# A nanobody against a pyridoxamine 5'-phosphate oxidase family protein

The surface this nanobody covers on its target, a pyridoxamine 5'-phosphate oxidase family protein, is a stretch of strands and neighboring loops, with hydrophobic side chains flanked by charged ones.

Target: MADAQNIFETVLLKSDTCTLATASLKGKPEAATIQYAADEMFRLYFESFPSYRKYKNISVNPQASVVVTREGNTVQMDGVIVELSGKDAEAAKQQLVAKFGIGIGYLLQPDVLFFRFTPTWIRVLVSGTYPPKYVIIKE

Starting nanobody: QVQLQESGGGLVQAGGSLRLSCAASGSLSYGDIVGWYRQAPGKQREFVAISVEGATSYAGSVKGRFTISRDNAKNTVYLQMNSLEPEDTAVYYCNVINSSGNYWGQGTQVTVSA

Computed backbone of the complex, before any changes:
């Protein structure tokens, strides 16, 4: 448990991108690579735009999944996405700027939107073992 | 285990307002995810509103007209529905996700007449 928790935290905090899976109302999946920033409660912040397919999915279905792999260890999460506004959106922007720098042009576009993914289920696959070791971090 | 009971549905004329309530049998805490969904006849259940740790998000079709809120001391979730349209006619369901599971209410009918 302690080792798996450390692996989870390291993979999530040391990675720059994840795969985000969203779905339409009818369940049609869409997956995309996103840049994200994680907070100390391991919620993920990211940006998107009204023209993107993931935005259309999120606007009708807040359920999502995330996968992050780093050095053979894989973090899988299910959770929900909320669109942020006001001070919460500004805070998300500041976290993304802190991680990726102020020069990221997409974060400065006037139609940029900010989102928070909150995990409800978390599992870690620990590399280097046979059989594969899966550890549930959050159920 | 959480049991959820919705109330406040009914018949309303277009342009009117309703407030739905959802009483939870167990404790609601700040970290719990609460939401409202709806299902019209012949359609799939669709997202209406969600509240996660102080942030709220809405389906595009209700944004600006509906407001989700909660009173954790009373273990109750609310949906204030303003400027109702006939397209809002549906059974409305309360949803709570906490550390022990994902729970749904039985639903309350909202009917908006032209």
């Amino acid at each position: 448990m302690a080792d798996a928790q450390n692996i989870f935290e390291t993979v999530l905090l040391k990675s720059d991108t994840c795969t985000l899976a969203t779905a339409s109302l009818k369940g049609k999946p869409e997956a995309a690579t996103i840049q994200y920033a994680a907070d100390e409660m391991f919620r993920l912040y990211f940006e998107s735009f009204p023209s993107y397919r993931k935005y259309k999915n999120i606007s009708v279905n807040p359920q999502a999944s995330v996968v992050v792999t780093r050095e053979g260890n894989t973090v899988q999460m299910d959770g929900v996405i909320v669109e942020l506004s006001g001070k919460d959106a500004e805070a998300a922007k500041q976290q993304l700027v802190a991680k990726f720098g102020i020069g990221i042009g997409y974060l400065l576009q006037p139609d940029v939107l900010f989102f928070r993914f909150t995990p409800t289920w978390i599992r870690v696959l620990v590399s280097g073992t046979y059989p594969p070791k899966y550890v549930i971090i959050k159920e | 285990q959480v049991q959820l009971q919705e109330s406040g549905g009914g018949l309303v004329q277009a342009g009117g307002s309703l407030r739905l309530s959802c009483a939870a049998s167990g404790s609601l805490s700040y970290g719990d995810i609460v939401g409202w969904y709806r299902q019209a006849p012949g359609k799939q259940r669709e997202f209406v509103a969600i509240s996660v740790e102080g942030a709220t998000s809405y389906a595009g079709s209700v944004k600006g007209r509906f407001t989700i809120s909660r009173d954790n001391a009373k273990n109750t979730v609310y949906l204030q529905m303003n400027s109702l349209e006939p397209e809002d006619t549906a059974v409305y369901y309360c949803n709570v996700i906490n550390s022990s599971g994902n729970y749904w209410g039985q639903g309350t009918q909202v009917t908006v007449s032209a």

Numbering runs sequentially along each chain, not by an antibody scheme. Every structure and change in binding here is computed, not measured.

Initially, the binder's I33 (CDR1), F47 (framework), I50 and V52 (CDR2) cover the target's V60, P62, V80, V82 and T118. Binder E53 pairs with target R43, and binder K63 with target E83. Each trial mutates the running best, beginning with this design.

Trial 1. What does A55Y+T56F do to the strength of the complex? Result: it greatly weakens it, by prediction. In CDR2, A55 only grazes target V82, L84, D88 and R116, and T56 grazes target E83. The variant has no reliable docked position, perhaps because two aromatic rings cannot fit here.

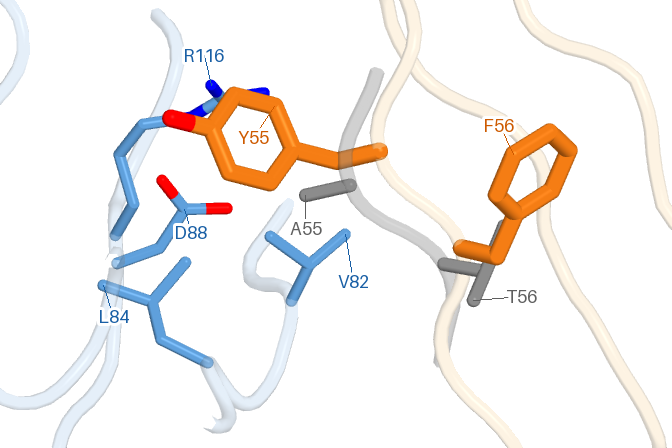
A55Y+T56F near target V82, L84, D88 and R116, with old side chains gray, new ones orange and target residues blue. Each close-up shows one of several predicted models, with close polar atoms joined by dashes; the discussion ignores those that don't recur across predictions.

Trial 2. Is I50V+S57A something I'd regret ordering? Result: probably, as predicted binding gets far worse. I50 rests on target P62 and V80, while S57 leans on target V82 and hydrogen-bonds to the backbone of target E83. Valine has less reach and alanine lacks the hydroxyl, either of which could explain why no convincing complex forms.

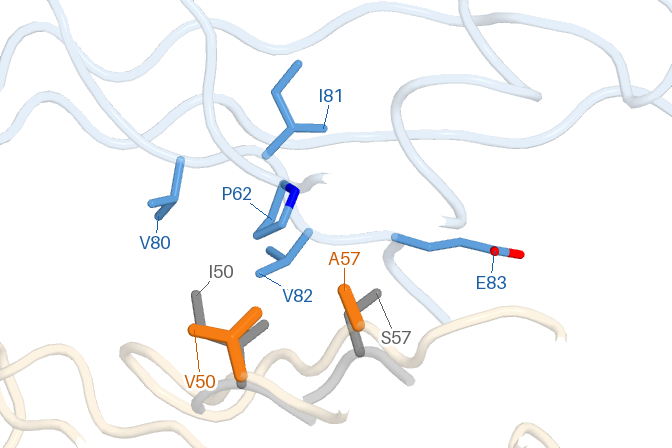
I50V+S57A with target P62, V80, V82 and E83.

Trial 3. If I50W+A55Q went into the binder, would the complex be more or less stable? Result: much less stable in the model. The variant finds no dependable placement. Tryptophan may overfill the space isoleucine occupies against target P62 and V80, though the longer, polar glutamine could also be responsible.

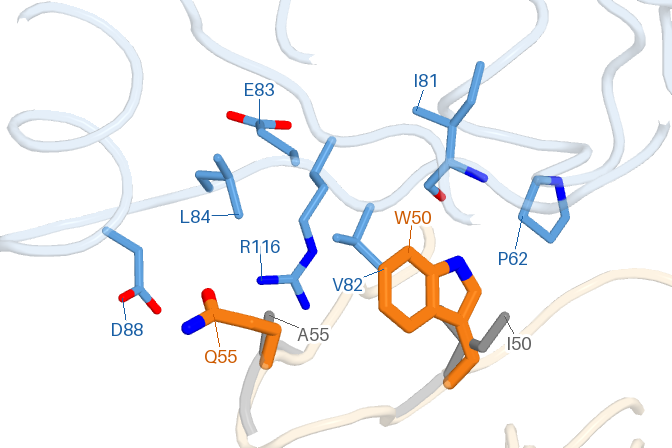
I50W+A55Q laid onto the earlier pose, near target P62, V82 and L84.

Trial 4. Does the V52D+A55D variant still hold onto the target as well as before? Result: no, it is predicted to hold far less well. V52 lies against target V82 and T118, its backbone hydrogen-bonded to target R116. The variant's position is uncertain, but carboxylates plausibly suit neither that largely nonpolar spot nor the neighborhood of target D88.

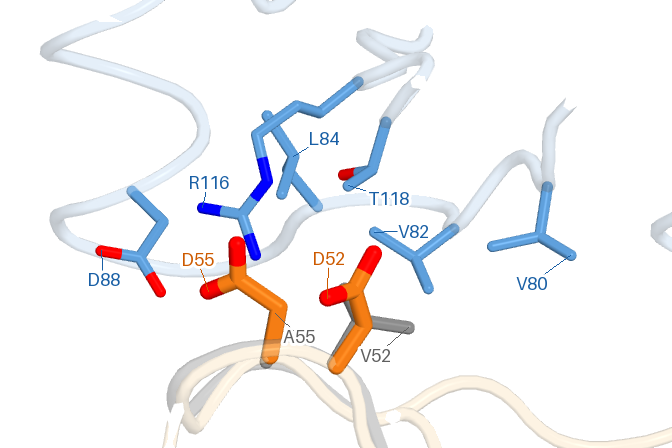
V52D+A55D laid onto the earlier pose, near target V82, D88, R116 and T118.

Trial 5. Does I50V+V52I damage binding? Result: it does, and predicted binding suffers badly. This merely shifts one carbon between the side chains covering target P62, V80, V82 and T118, yet no trustworthy arrangement emerges. Shape seems to matter here as well as hydrophobicity.

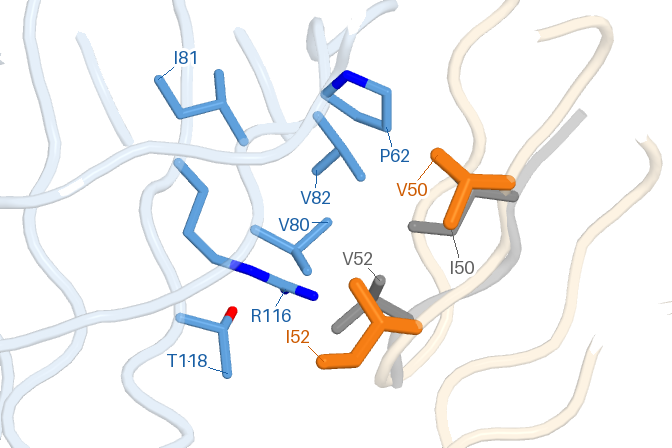
I50V+V52I with target P62, V80, V82 and T118.

Trial 6. Where does I33V+Y58S stand relative to the running best? Result: ahead in predicted binding, so it becomes the running best. V33 keeps isoleucine's contact with target V80, and CDR2 position 58 has no lasting contact before or after. Binder E53 gains a salt bridge to target K138, a backbone hydrogen bond to target R116 and contact with target T118. These may outweigh the packing lost by binder V52 and S57 on target V82, and by binder E46 on target L25. Neither mutation can be credited alone.

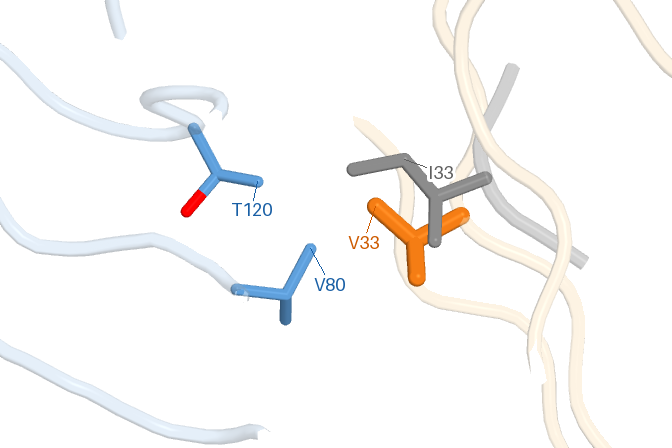
I33V with target V80 and T120.

Trial 7. What does S29N+T56G do to the strength of the complex? Result: it strengthens it greatly in the prediction, and both mutations are carried forward. CDR1 position 29 stays free of lasting contacts, and G56 skims target V82 and E83 as threonine did. The contacts don't explain the gain, although glycine might let CDR2 bend more comfortably.

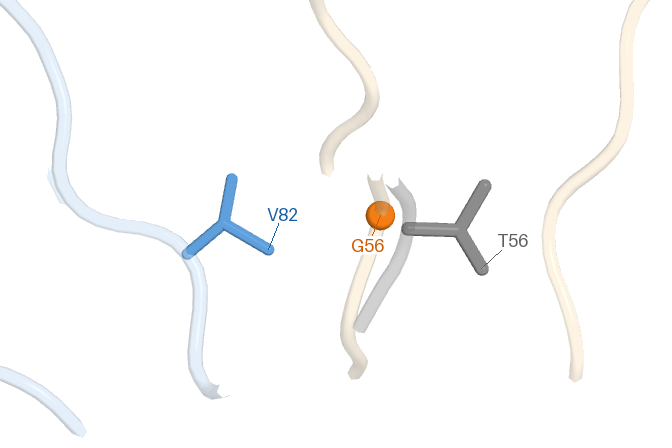
T56G beside target V82.

Trial 8. Would I regret ordering V52L+E53Y? Result: probably, since computed binding drops sharply. V52 now sits against target V80 and T118, and E53 bridges target R43 and K138. Tyrosine cannot form those salt bridges and leucine changes the fit, which may be why the variant has no credible docking.

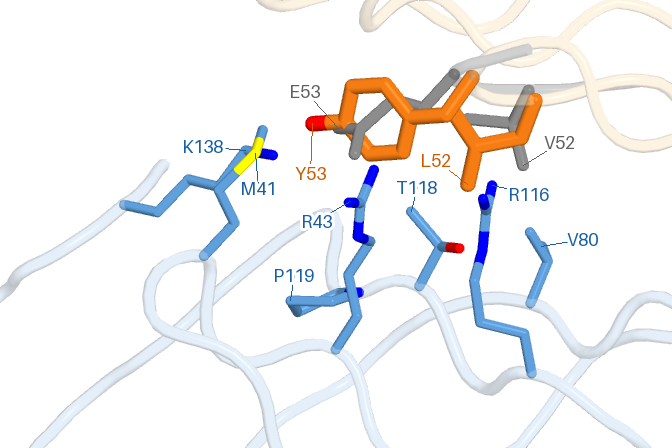
V52L+E53Y laid onto the earlier pose, near target R43, V80, T118 and K138.

Trial 9. With G54L+A55S, would the complex be more or less stable? Result: much less stable, as modelled. S55 gains a hydrogen bond to target D88, but L54 loses glycine's light touch on that residue. Binder E53 now rests against target R43 but loses its backbone bond to target R116, while binder V52 and Q44 slip off target V80 and L25, respectively. One new hydrogen bond apparently cannot pay for a disturbed loop.

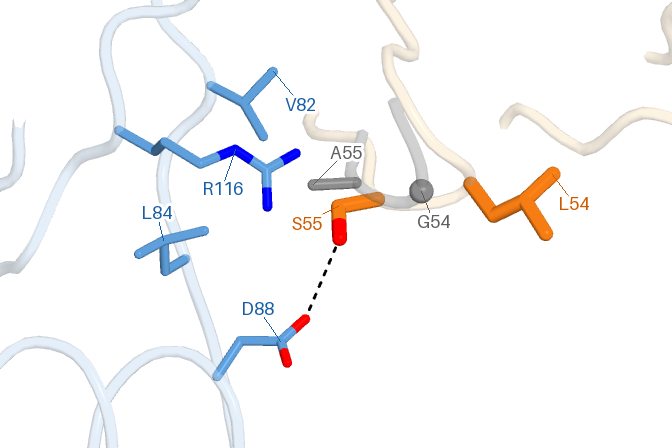
G54L+A55S with target V82, L84, D88 and R116.

Trial 10. Does the V33M+I50F variant hold on as well as before? Result: no, its predicted grip is far weaker. V33 and I50 both meet target V80, with I50 also on target P62. Two larger side chains may crowd this shared patch, though the model settles on no clear placement.

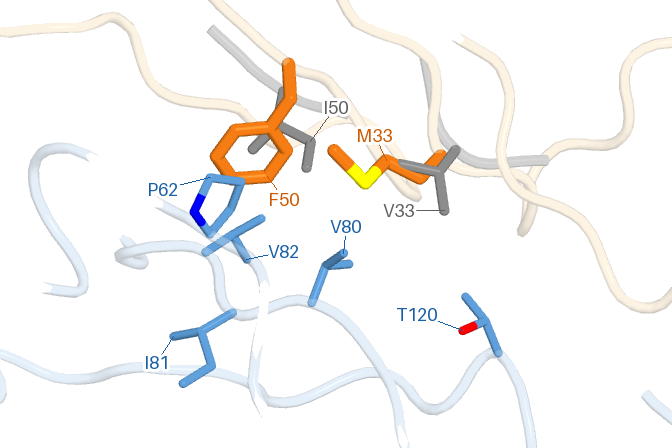
V33M+I50F with target P62 and V80.

Trial 11. Does E53D+S58Y damage binding? Result: it does, severely, by prediction. D53 keeps the salt bridge to target R43 but loses glutamate's links to target K138, R116 and T118, suggesting that reach matters along with charge. The restored Y58 makes no lasting contact, but may share the blame. Packing also shifts elsewhere, with binder V52 leaving target V80 and binder I97 meeting target T120.

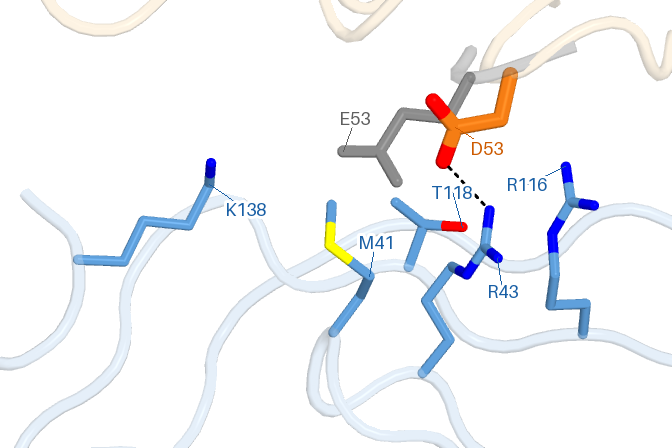
E53D with target R43, R116, T118 and K138.

Trial 12. Where does Y30V+A59W stand against the running best? Result: far behind in modelled binding. Binder Y30, in CDR1, brushes target M41 and R43, and binder A59, in CDR2, brushes the target's S59. Such light contacts say little about why the variant lacks a reliable pose, though tryptophan may simply be too large.

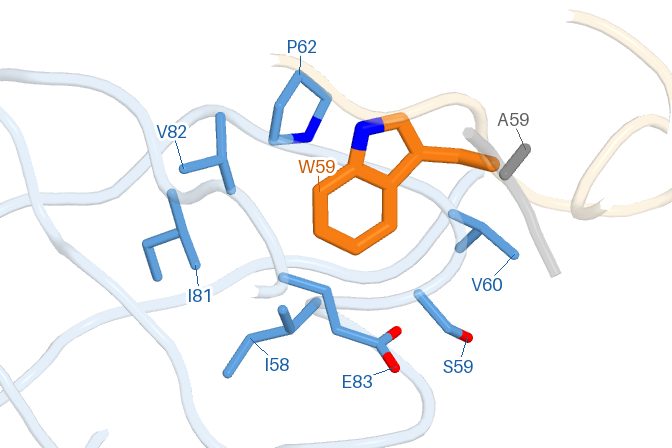
A59W near target S59, V60, P62 and E83.

Trial 13. What does Y30R+G56N do to the strength of the complex? Result: it is expected to weaken it greatly. Replacing tyrosine with arginine puts a positive charge close to target R43, which is likely repulsive. N56 skims target V82 and E83 as before, but gives up glycine's flexibility. Binder E53 also loses its bridge to target K138, and binder V52 leaves target V80.

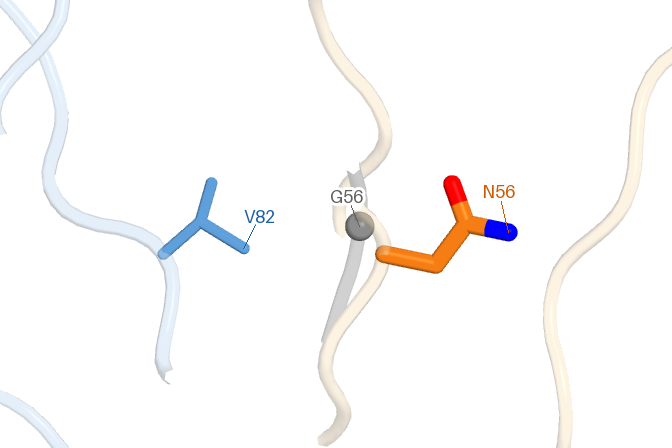
G56N beside target V82.

Trial 14. Is E53Y+G54V an order I'd regret? Result: probably, because predicted binding falls steeply. Y53 lies against target M41, R43 and R116, but the salt bridges and backbone hydrogen bond are gone, and V54 loses glycine's touch on target D88. Aromatic packing seems a poor substitute for charge pairing, although replacing the glycine may hurt too.

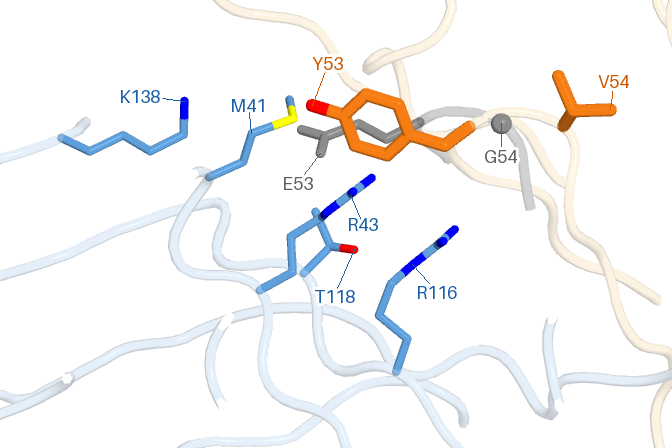
E53Y+G54V with target M41, R43, R116 and K138.

Trial 15. Would G54R+S57L make the complex more or less stable? Result: far less stable, computationally. Arginine could in principle pair with target D88, which G54 grazes, but no dependable complex appears. Leucine cannot make serine's side-chain hydrogen bond to the backbone of target E83, and both replacements add bulk.

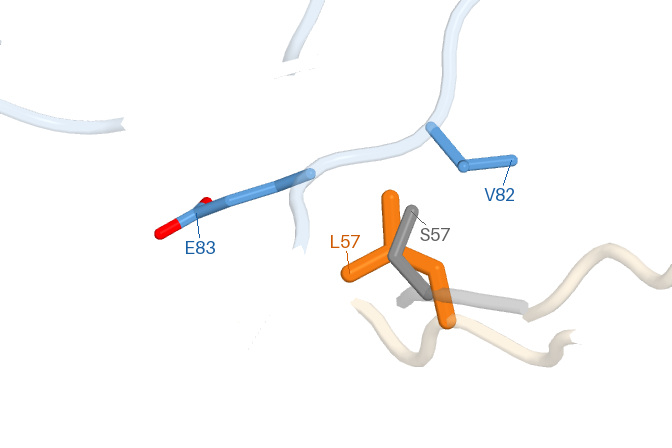
S57L with target V82 and E83.

Trial 16. Does the A55V+N102D variant hold on as well as before? Result: yes, about as well by prediction, and the running best stays. V55 sits firmly against target V82, L84 and R116, which alanine only grazed, while CDR3 position 102 has no lasting contact either way. A small hydrophobic side chain seems to fit, with no net gain for the pair.

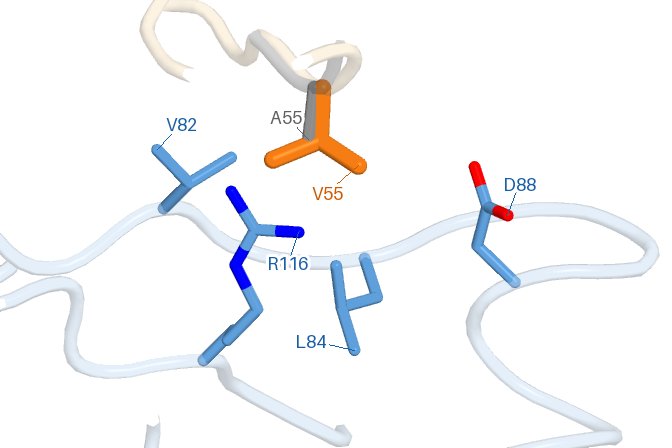
A55V with target V82, L84, D88 and R116.

The best design overall carries S29N+I33V+T56G+Y58S, from trials 6 and 7. Its interface is confidently modelled, and its predicted binding is far better than the start's.

Final nanobody: QVQLQESGGGLVQAGGSLRLSCAASGSLNYGDVVGWYRQAPGKQREFVAISVEGAGSSAGSVKGRFTISRDNAKNTVYLQMNSLEPEDTAVYYCNVINSSGNYWGQGTQVTVSA

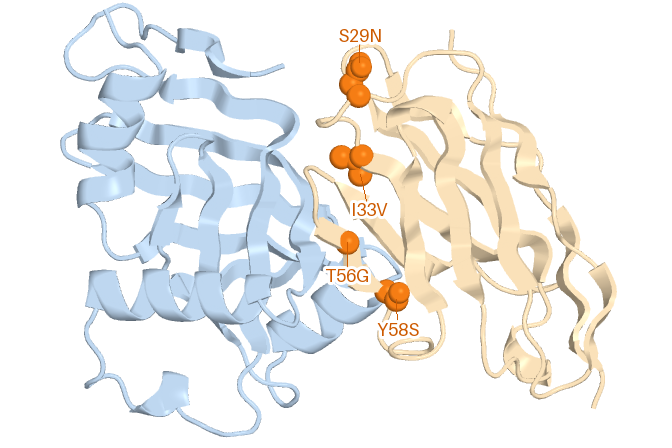
The whole final complex, with the target pale blue, the binder pale orange and side chains that differ from the start as orange spheres.

What does this target want? Since the mutations came in pairs, preferences at single positions are inferences. The predictions favor a closely fitted hydrophobic core, with the binder's V33, F47, I50 and V52 covering the target's V60, P62, V80 and T118. They favor glutamate at binder position 53, long enough to bridge target R43 and K138, and binder S57 and K63 to hold target E83 by its backbone and charge. Binder Q44 and G60 add hydrogen bonds to the backbone of target L25 and S59.

In CDR2, the predictions favor glycine at 54 and 56, alanine or valine at 55, and serine at 58, which came with V33. They disfavor resizing binder I50 or V52, crowding CDR2 with bulky side chains, shortening or neutralizing binder E53, and placing positive charge beside target R43.